A nanobody against ribosomal protein uL29

One aspartate stands out on the helical surface of large ribosomal subunit protein uL29 from Candidatus Uhrbacteria: it hydrogen bonds with the backbone of three consecutive residues in our starting nanobody. The structures and binding changes described here all come from computation, not measurement.

The target sequence is: MDANTLRTKSREILAQDLKEAQARLKELRFKLSSNQLKDVRELRELKRGIARINTILAQTSKDEAGTSV

The starting binder is: QVQLVETGGGLVQAGGSLRLSCATSGFLSGAASMGWYRQAPGKERELVASIYGLALTVYADSVKGRFTISRDNAKNTISLEMNSLKPDDTAVYYCNIRGRSNIFEDNWGQGTQVTVSS

This is the structural model for those sequences.
């Protein structure tokens, strides 16, 4: 199995993690708007985690494109 | 209904270590997220560490580099390894599991006390 296939599987896992993190973020935002969220630290840290995944996904796509130049 | 039981709390001196475990009566492989939260007297419950999906781990800034969350799907357990403990880590620690539905679900354990003396 070559490195591109392994990177593709890692991207699929990251995409699933992103989906779950985004669903949780939506729930936290809803709780905040209805005064049910008492600790906003999870919201902040989750946003940071989502940003990290998006950076990794974008970097992986750029690396693949750069290789094929 | 999922039941959660936290164990491993106790009294420890600053700089010490503890390992918390959370046994669940349900399966972890279908969970959307799982994690550890803590609440000190007179304060709001706050995030300590969480896993979203398969591998996204998120930690509070105050515990990064000292705490490690892990899960064992075969044993239906979630663990929190706590190193370099500080008095400010003193709190009741709760584990939590969430399903993937948007329905209102909060699955919390009873909590386990962690006390860090200086």
């Amino acid at each position: 199995m070559d490195a591109n296939t392994l990177r593709t599987k890692s991207r699929e896992i990251l995409a699933q993690d992103l989906k779950e993190a985004q669903a949780r973020l939506k729930e936290l935002r809803f709780k905040l708007s209805s005064n049910q969220l008492k600790d906003v630290r999870e919201l902040r840290e989750l946003k940071r985690g989502i940003a990290r995944i998006n950076t990794i996904l974008a970097q992986t796509s750029k690396d693949e494109a750069g290789t094929s130049v | 209904q999922v039941q959660l039981v936290e164990t491993g709390g106790g009294l420890v001196q600053a700089g010490g270590s503890l390992r918390l475990s959370c046994a669940t009566s349900g399966f972890l492989s279908g969970a959307a997220s799982m994690g550890w939260y803590r609440q000190a007297p007179g304060k709001e419950r706050e995030l300590v560490a969480s896993i979203y999906g398969l591998a996204l781990t998120v930690y509070a800034d105050s515990v990064k580099g000292r705490f490690t969350i892990s899960r064992d799907n075969a044993k239906n357990t979630i663990s929190l390894e706590m190193n370099s403990l500080k008095p400010d880590d003193t709190a009741v620690y709760y584990c939590n599991i969430r399903g993937r539905s948007n329905i209102f679900e909060d699955n919390w354990g009873q909590g386990t006390q962690v006390t860090v003396s200086s």

Both chains are numbered sequentially, without an antibody numbering scheme. The aspartate is target Asp17, held by binder residues 54 to 56 in the CDR2 loop. Nearby, target Ala21, Leu46, Gly49, Ile50 and Ile53 form a nonpolar patch among charged side chains.

We begin by changing binder glycine 53 to threonine. The glycine only grazes target Asp17 and Glu20. The predicted result is a large loss in affinity, with no reliable bound arrangement. A branched side chain may not fit here, or the loop may need backbone angles that favor glycine.

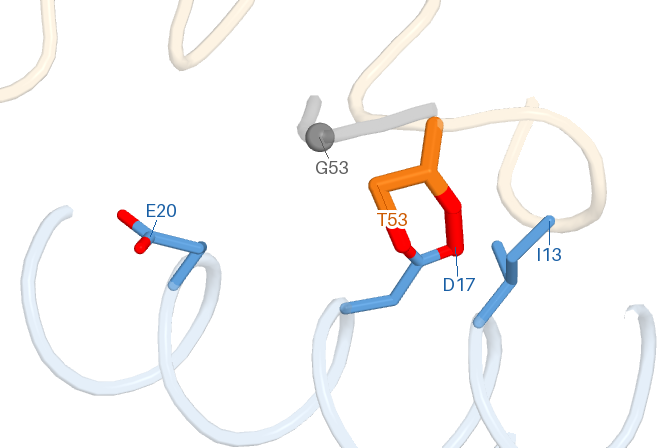
Glycine 53 to threonine near target Asp17 and Glu20, with the old side chain gray, the new one orange and target residues blue. In every panel, a dashed line is a polar contact in that particular model; the text goes by what most predictions agree on, which may be fewer bonds.

The next variant changes tyrosine 52 to phenylalanine, leucine 56 to methionine and phenylalanine 104 to aspartate. The tyrosine lies against target Ala21, Arg24 and Leu46 and hydrogen bonds to Glu42; the leucine touches target Asp17, Gly49 and Ile53; the phenylalanine rests on target Lys31. With these swaps in place, the modelled binder outbinds the starting design, and all three are kept. Phe52 gives up the hydrogen bond but adds target Glu20, Met56 adds target Ala21 and Ile50, and Asp104 has no lasting partner. Fuller nonpolar packing may explain the gain, though this variant cannot divide the credit.

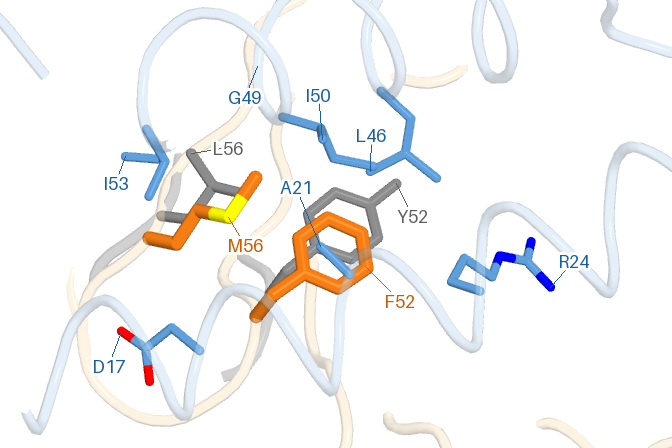
Leucine 56 to methionine and tyrosine 52 to phenylalanine, with target Ala21, Arg24, Leu46, Ile50 and Ile53.

Now we change arginine 98 to asparagine in CDR3. The arginine lies against target Arg24, despite their shared charge. Against the best design so far, the swap is predicted to leave a far poorer binder, with no dependable docking. Arginines can stack their flat ends, so the lost packing may outweigh any relief from repulsion.

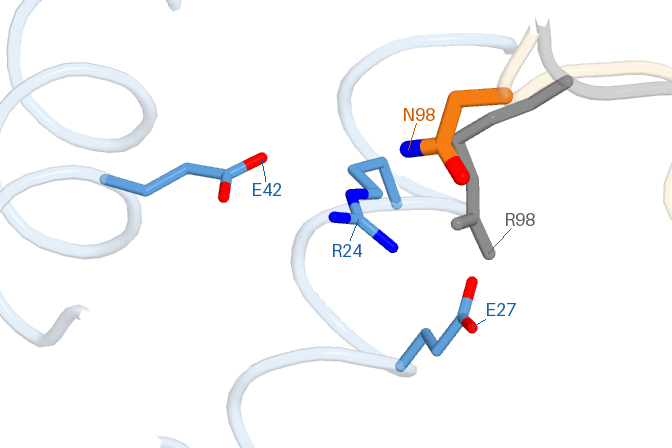
Arginine 98 to asparagine, laid onto the earlier pose, near target Arg24, Glu27 and Glu42.

Another variant changes tyrosine 59 to histidine and arginine 100 to glycine. The tyrosine brushes target Glu45, while the arginine packs and forms a salt bridge with target Glu20. Placed in the best design so far, the pair shifts predicted binding very unfavorably, and no convincing complex emerges. Removing the side chain that meets Glu20 is a plausible cause, but the histidine may contribute.

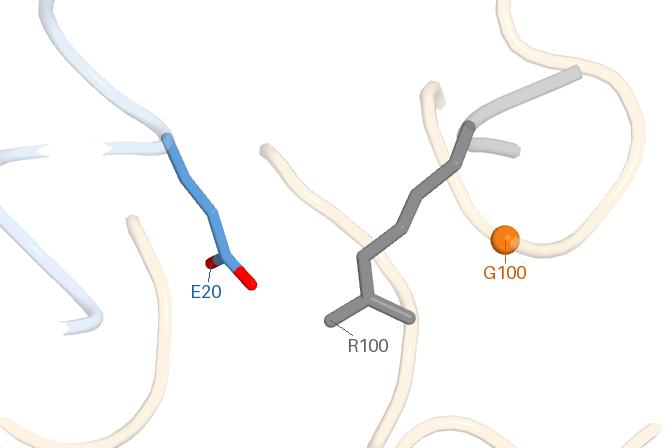
Arginine 100 to glycine beside target Glu20.

Next, tyrosine 59 to arginine is tested alone, at the same slight contact with target Glu45. In simulations, this variant binds about as favorably as the best design so far, and the tyrosine stays. The arginine also only brushes Glu45, which suggests that opposite charges gain little without a close approach.

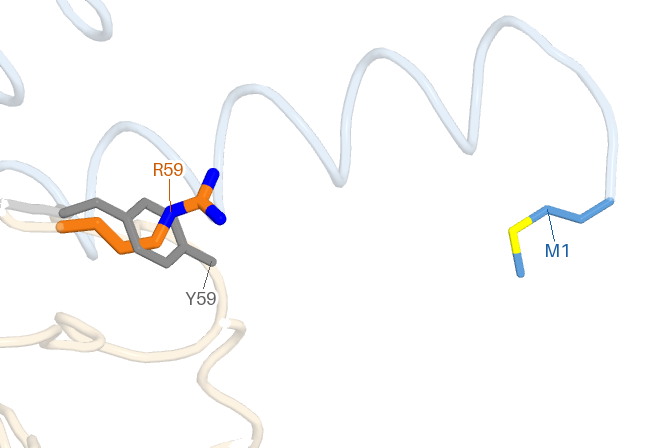
Tyrosine 59 to arginine, with target Met1.

We then change valine 58 to isoleucine, where the valine sits against target Glu45 and Leu46. The predicted result is a gain in affinity, and the swap is carried forward. Isoleucine touches the same residues, so its extra carbon probably fills the existing space more snugly.

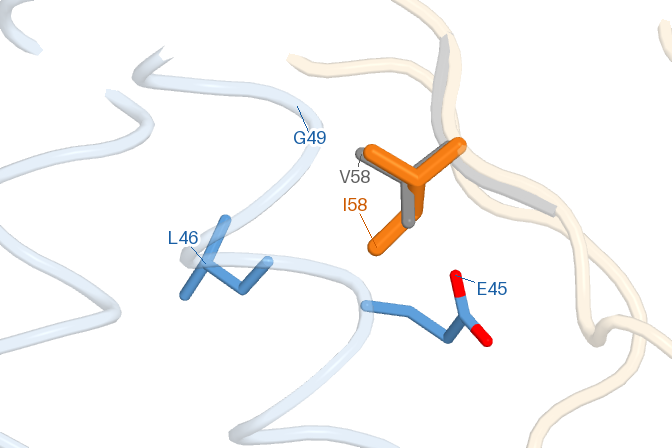
Valine 58 to isoleucine beside target Glu45, Leu46 and Gly49.

The following variant changes alanine 32 to serine and alanine 55 to serine. Ala32, in CDR1, grazes target Glu20, and Ala55 bonds through its backbone to target Asp17. With both in place, the binder is predicted to roughly match the best design so far, so neither is adopted. Each serine adds a hydrogen bond to its neighboring acid, but such bonds may only repay the cost of displacing water.

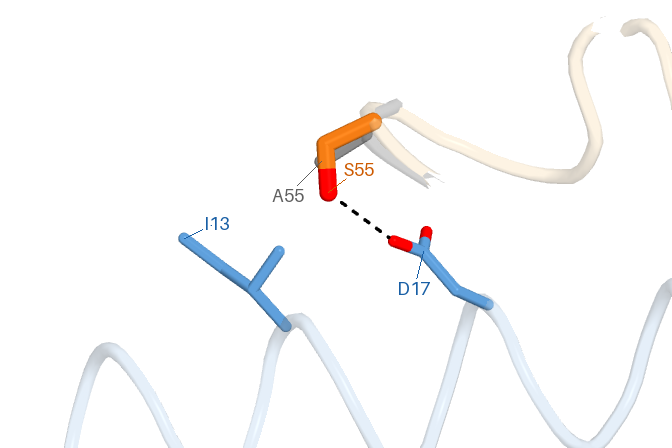
Alanine 55 to serine near target Ile13 and Asp17.

Now we combine phenylalanine 52 to tyrosine, threonine 57 to serine and isoleucine 58 to phenylalanine. Phe52 covers target Glu20, Ala21, Arg24 and Leu46, Thr57 skims target Arg52, and Ile58 meets target Glu45 and Leu46. Against the best design so far, this is predicted to be a much poorer binder, without a trustworthy pose. The starting design accommodates Tyr52, so crowding by the ring at 58 is a reasonable but unproven explanation.

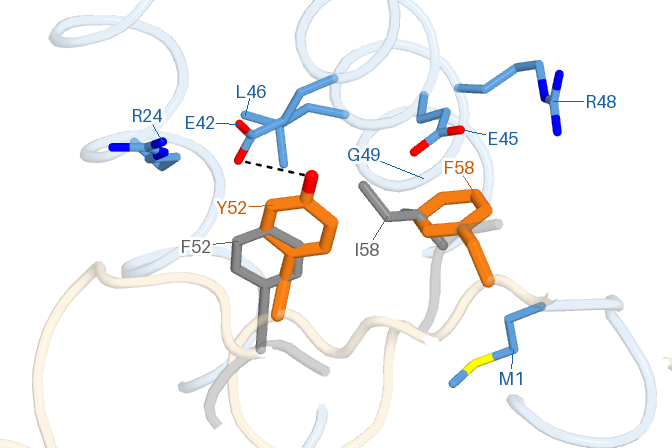
Phenylalanine 52 to tyrosine and isoleucine 58 to phenylalanine, with target Arg24, Glu42, Glu45 and Leu46.

Another set changes glycine 53 to alanine, isoleucine 58 to lysine and arginine 98 to lysine. The original residues lie by target Asp17 and Glu20, Glu45 and Leu46, and Arg24, respectively. Together the swaps shift computed binding sharply for the worse, leaving no reliable placement. Each is suspect: alanine adds bulk, Lys58 brings charge toward a leucine, and Lys98 lacks arginine's flat end.

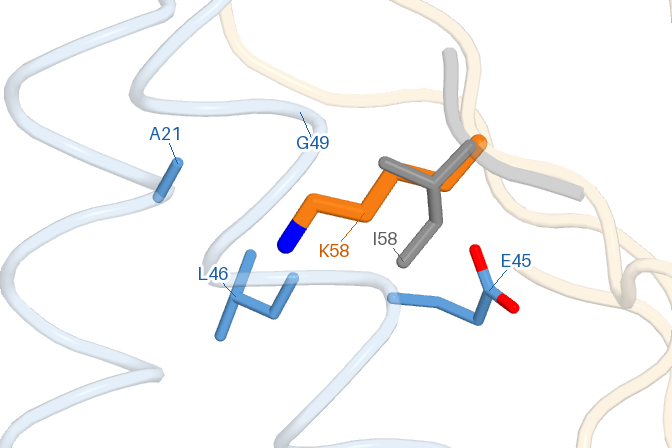
Isoleucine 58 to lysine, laid onto the earlier pose, near target Ala21, Glu45 and Leu46.

Next come phenylalanine 52 to threonine and leucine 54 to tryptophan. The phenylalanine spans target Glu20, Ala21, Arg24 and Leu46; the leucine touches target Ile13 and bonds through its backbone to Asp17. In simulations, this variant binds far less favorably than the best design so far and finds no convincing position. Threonine probably leaves a gap, and tryptophan may be too bulky.

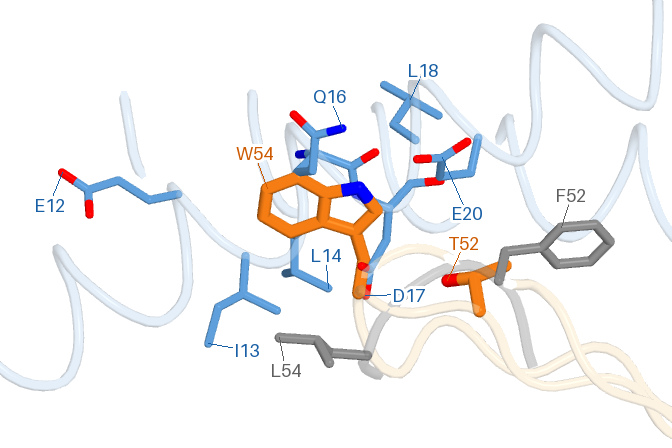
Leucine 54 to tryptophan and phenylalanine 52 to threonine, laid onto the earlier pose, near target Ile13, Asp17 and Glu20.

We now try glycine 53 to asparagine, methionine 56 to asparagine and arginine 98 to glutamine. The glycine skirts target Asp17 and Glu20, the methionine lies across the nonpolar patch, and the arginine meets target Arg24. The prediction is a steep loss in affinity, with no credible complex. Two of these positions have already proved sensitive, and a short polar group at 56 likely suits the patch poorly.

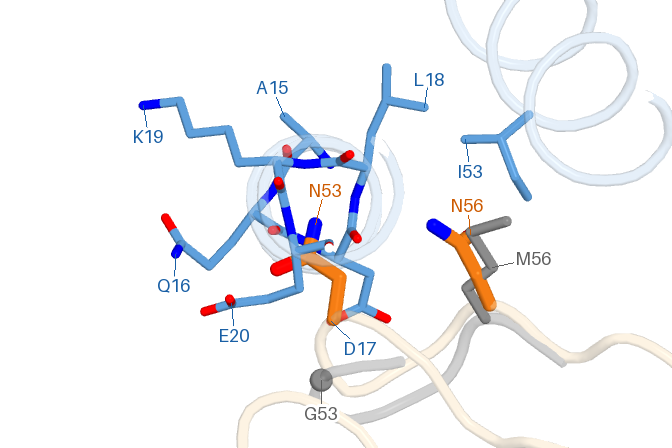
Methionine 56 to asparagine and glycine 53 to asparagine, laid onto the earlier pose, near target Asp17, Glu20 and Ile53.

The next pair is leucine 54 to glutamate and methionine 56 to phenylalanine. The leucine rests on target Ile13, and the methionine on target Asp17, Ala21, Gly49, Ile50 and Ile53. With these in place, the modelled binder underperforms the best design so far. The contacts of both positions survive, and Phe56 even adds target Leu18. The cost may come from placing an acid near Asp17, or from a rigid ring fitting less comfortably.

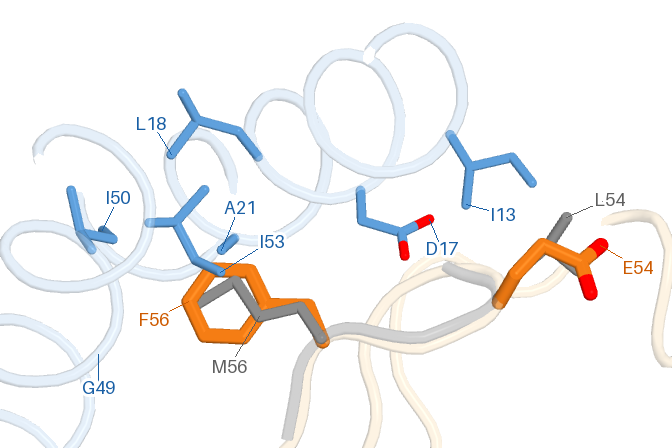
Methionine 56 to phenylalanine and leucine 54 to glutamate, with target Ile13, Asp17, Leu18 and Ile53.

Alanine 32 to serine returns, now with glycine 99 to leucine. The alanine lightly touches target Glu20, and the glycine has no persistent target contact. Against the best design so far, the pair is predicted to make a better binder, and both are kept. Ser32 hydrogen bonds to Glu20, while Leu99 still has no steady partner. Since Ser32 brought no gain in its earlier pairing, leucine may help by steadying CDR3, but the contacts cannot establish this.

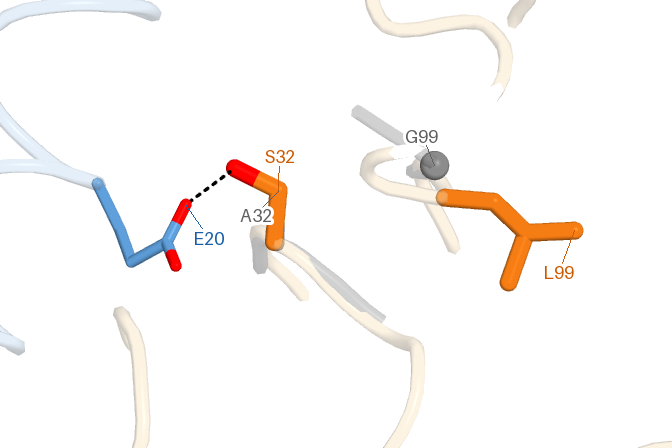
Alanine 32 to serine and glycine 99 to leucine, with target Glu20.

We revisit alanine 55 to serine alone, where the backbone bonds to target Asp17. Placed in the best design so far, it leaves predicted binding about where it was and is set aside. The hydroxyl again adds a bond to Asp17, perhaps worth no more than the bonds to water it replaces.

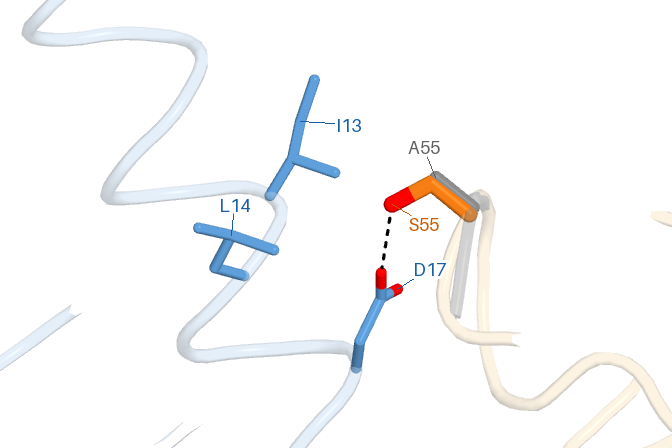
Alanine 55 to serine beside target Ile13, Leu14 and Asp17.

Now we change serine 32 to glutamine and tyrosine 59 to tryptophan. The serine hydrogen bonds to target Glu20, and the tyrosine brushes target Glu45. In simulations, this variant binds much less favorably than the best design so far. Gln32 presses on Glu20 without the hydrogen bond, Trp59 remains marginal, and binder Lys64 loses its salt bridge to Glu45. Either larger side chain could be disturbing the fit.

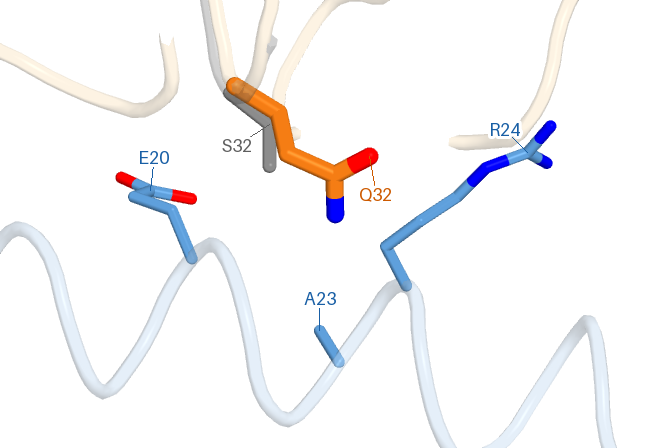
Serine 32 to glutamine near target Glu20, Ala23 and Arg24.

Next we change arginine 100 to histidine, replacing the salt bridge partner of target Glu20. The predicted result is no real difference in affinity, and arginine stays. Histidine packs against Glu20 and hydrogen bonds to it, suggesting that a polar contact can serve without a full positive charge.

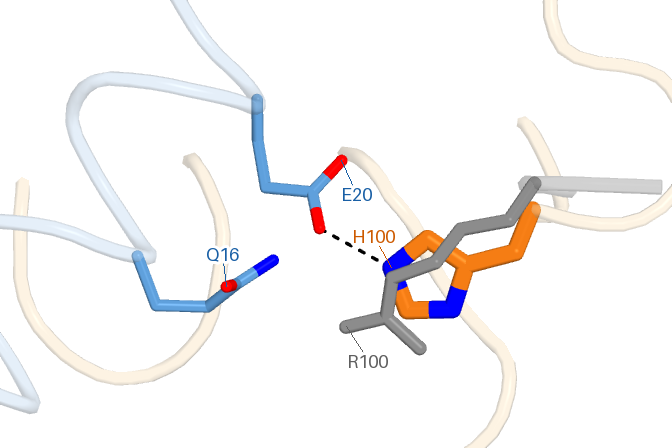
Arginine 100 to histidine beside target Gln16 and Glu20.

Another variant combines glycine 53 to arginine, threonine 57 to alanine and aspartate 106 to leucine. The first two originals lightly touch target Asp17 and Glu20, and Arg52, respectively; the aspartate sits near the like-charged target Glu27. With these swaps, the modelled binder falls far below the best design so far and has no dependable pose. Although arginine complements the nearby acids, position 53 probably cannot accommodate it; the other swaps are not tested separately.

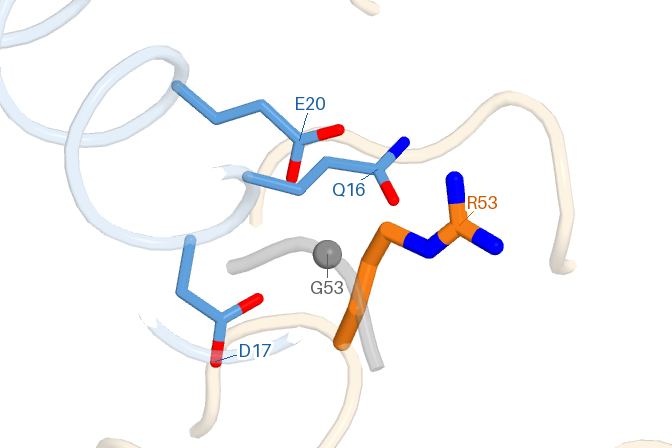
Glycine 53 to arginine near target Gln16, Asp17 and Glu20.

We then change methionine 56 to leucine, where methionine touches target Asp17, Ala21, Gly49, Ile50 and Ile53. Against the best design so far, this reversal is predicted to give a poorer binder. Leucine retains only Asp17 and Ile53, which suggests that methionine's long, flexible chain reaches across the patch better.

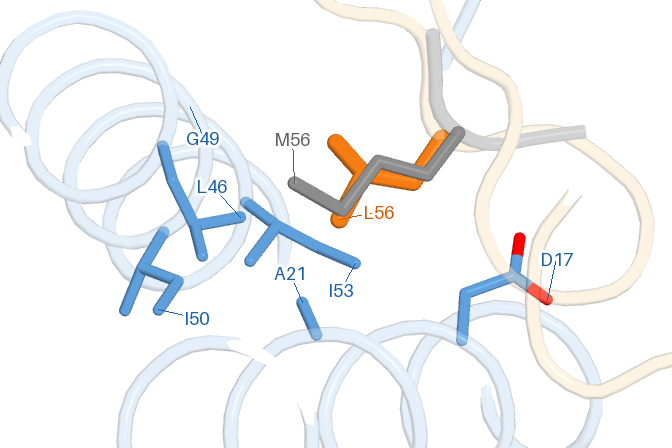
Methionine 56 to leucine, with target Asp17, Ala21, Gly49, Ile50 and Ile53.

We also try phenylalanine 52 to leucine with isoleucine 58 to valine. Both originals touch target Leu46, with Phe52 also covering Glu20, Ala21 and Arg24, and Ile58 meeting Glu45. Placed in the best design so far, the pair shifts predicted binding very unfavorably, and no reliable complex forms. Earlier designs dock with Val58, so losing the ring is the likelier cause, perhaps compounded by shrinking both side chains.

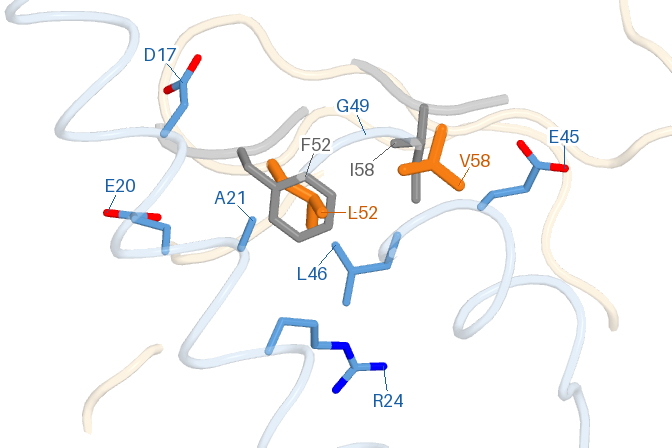
Phenylalanine 52 to leucine and isoleucine 58 to valine, with target Ala21, Arg24, Glu45 and Leu46.

The best design overall carries Ser32, Phe52, Met56, Ile58, Leu99 and Asp104. It is predicted to bind far better than the start, with moderate confidence in the modelled interface.

Its sequence is: QVQLVETGGGLVQAGGSLRLSCATSGFLSGASSMGWYRQAPGKERELVASIFGLAMTIYADSVKGRFTISRDNAKNTISLEMNSLKPDDTAVYYCNIRLRSNIDEDNWGQGTQVTVSS

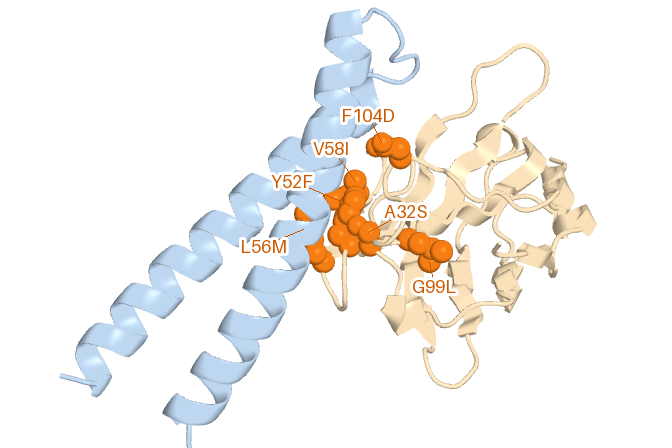
The final complex, with the target pale blue, the binder pale orange and the side chains that differ from the start as orange spheres.

The predictions favor a binder that covers this target's nonpolar patch with closely fitted CDR2 side chains: an aromatic ring at 52, methionine at 56 and isoleucine at 58, while the backbone of 54 to 56 holds target Asp17. They favor keeping glycine at 53, arginine at 98 against target Arg24, and arginine or histidine at 100 against target Glu20. Ser32 and Leu99 are favored as a pair. Binder framework residues Tyr37, Glu46, Leu47, Asp61 and Lys64 add polar contacts with target Asp39, Arg41, Glu42, Arg44, Glu45 and Arg48, though no variant tests them. The models discourage side chains at 53 and shorter ones at 56 or 98, and they rate poorly the combinations that remove the ring at 52 or put bulk or charge at 54 or 58. An extra hydrogen bond to an exposed acid does not by itself promise better predicted binding.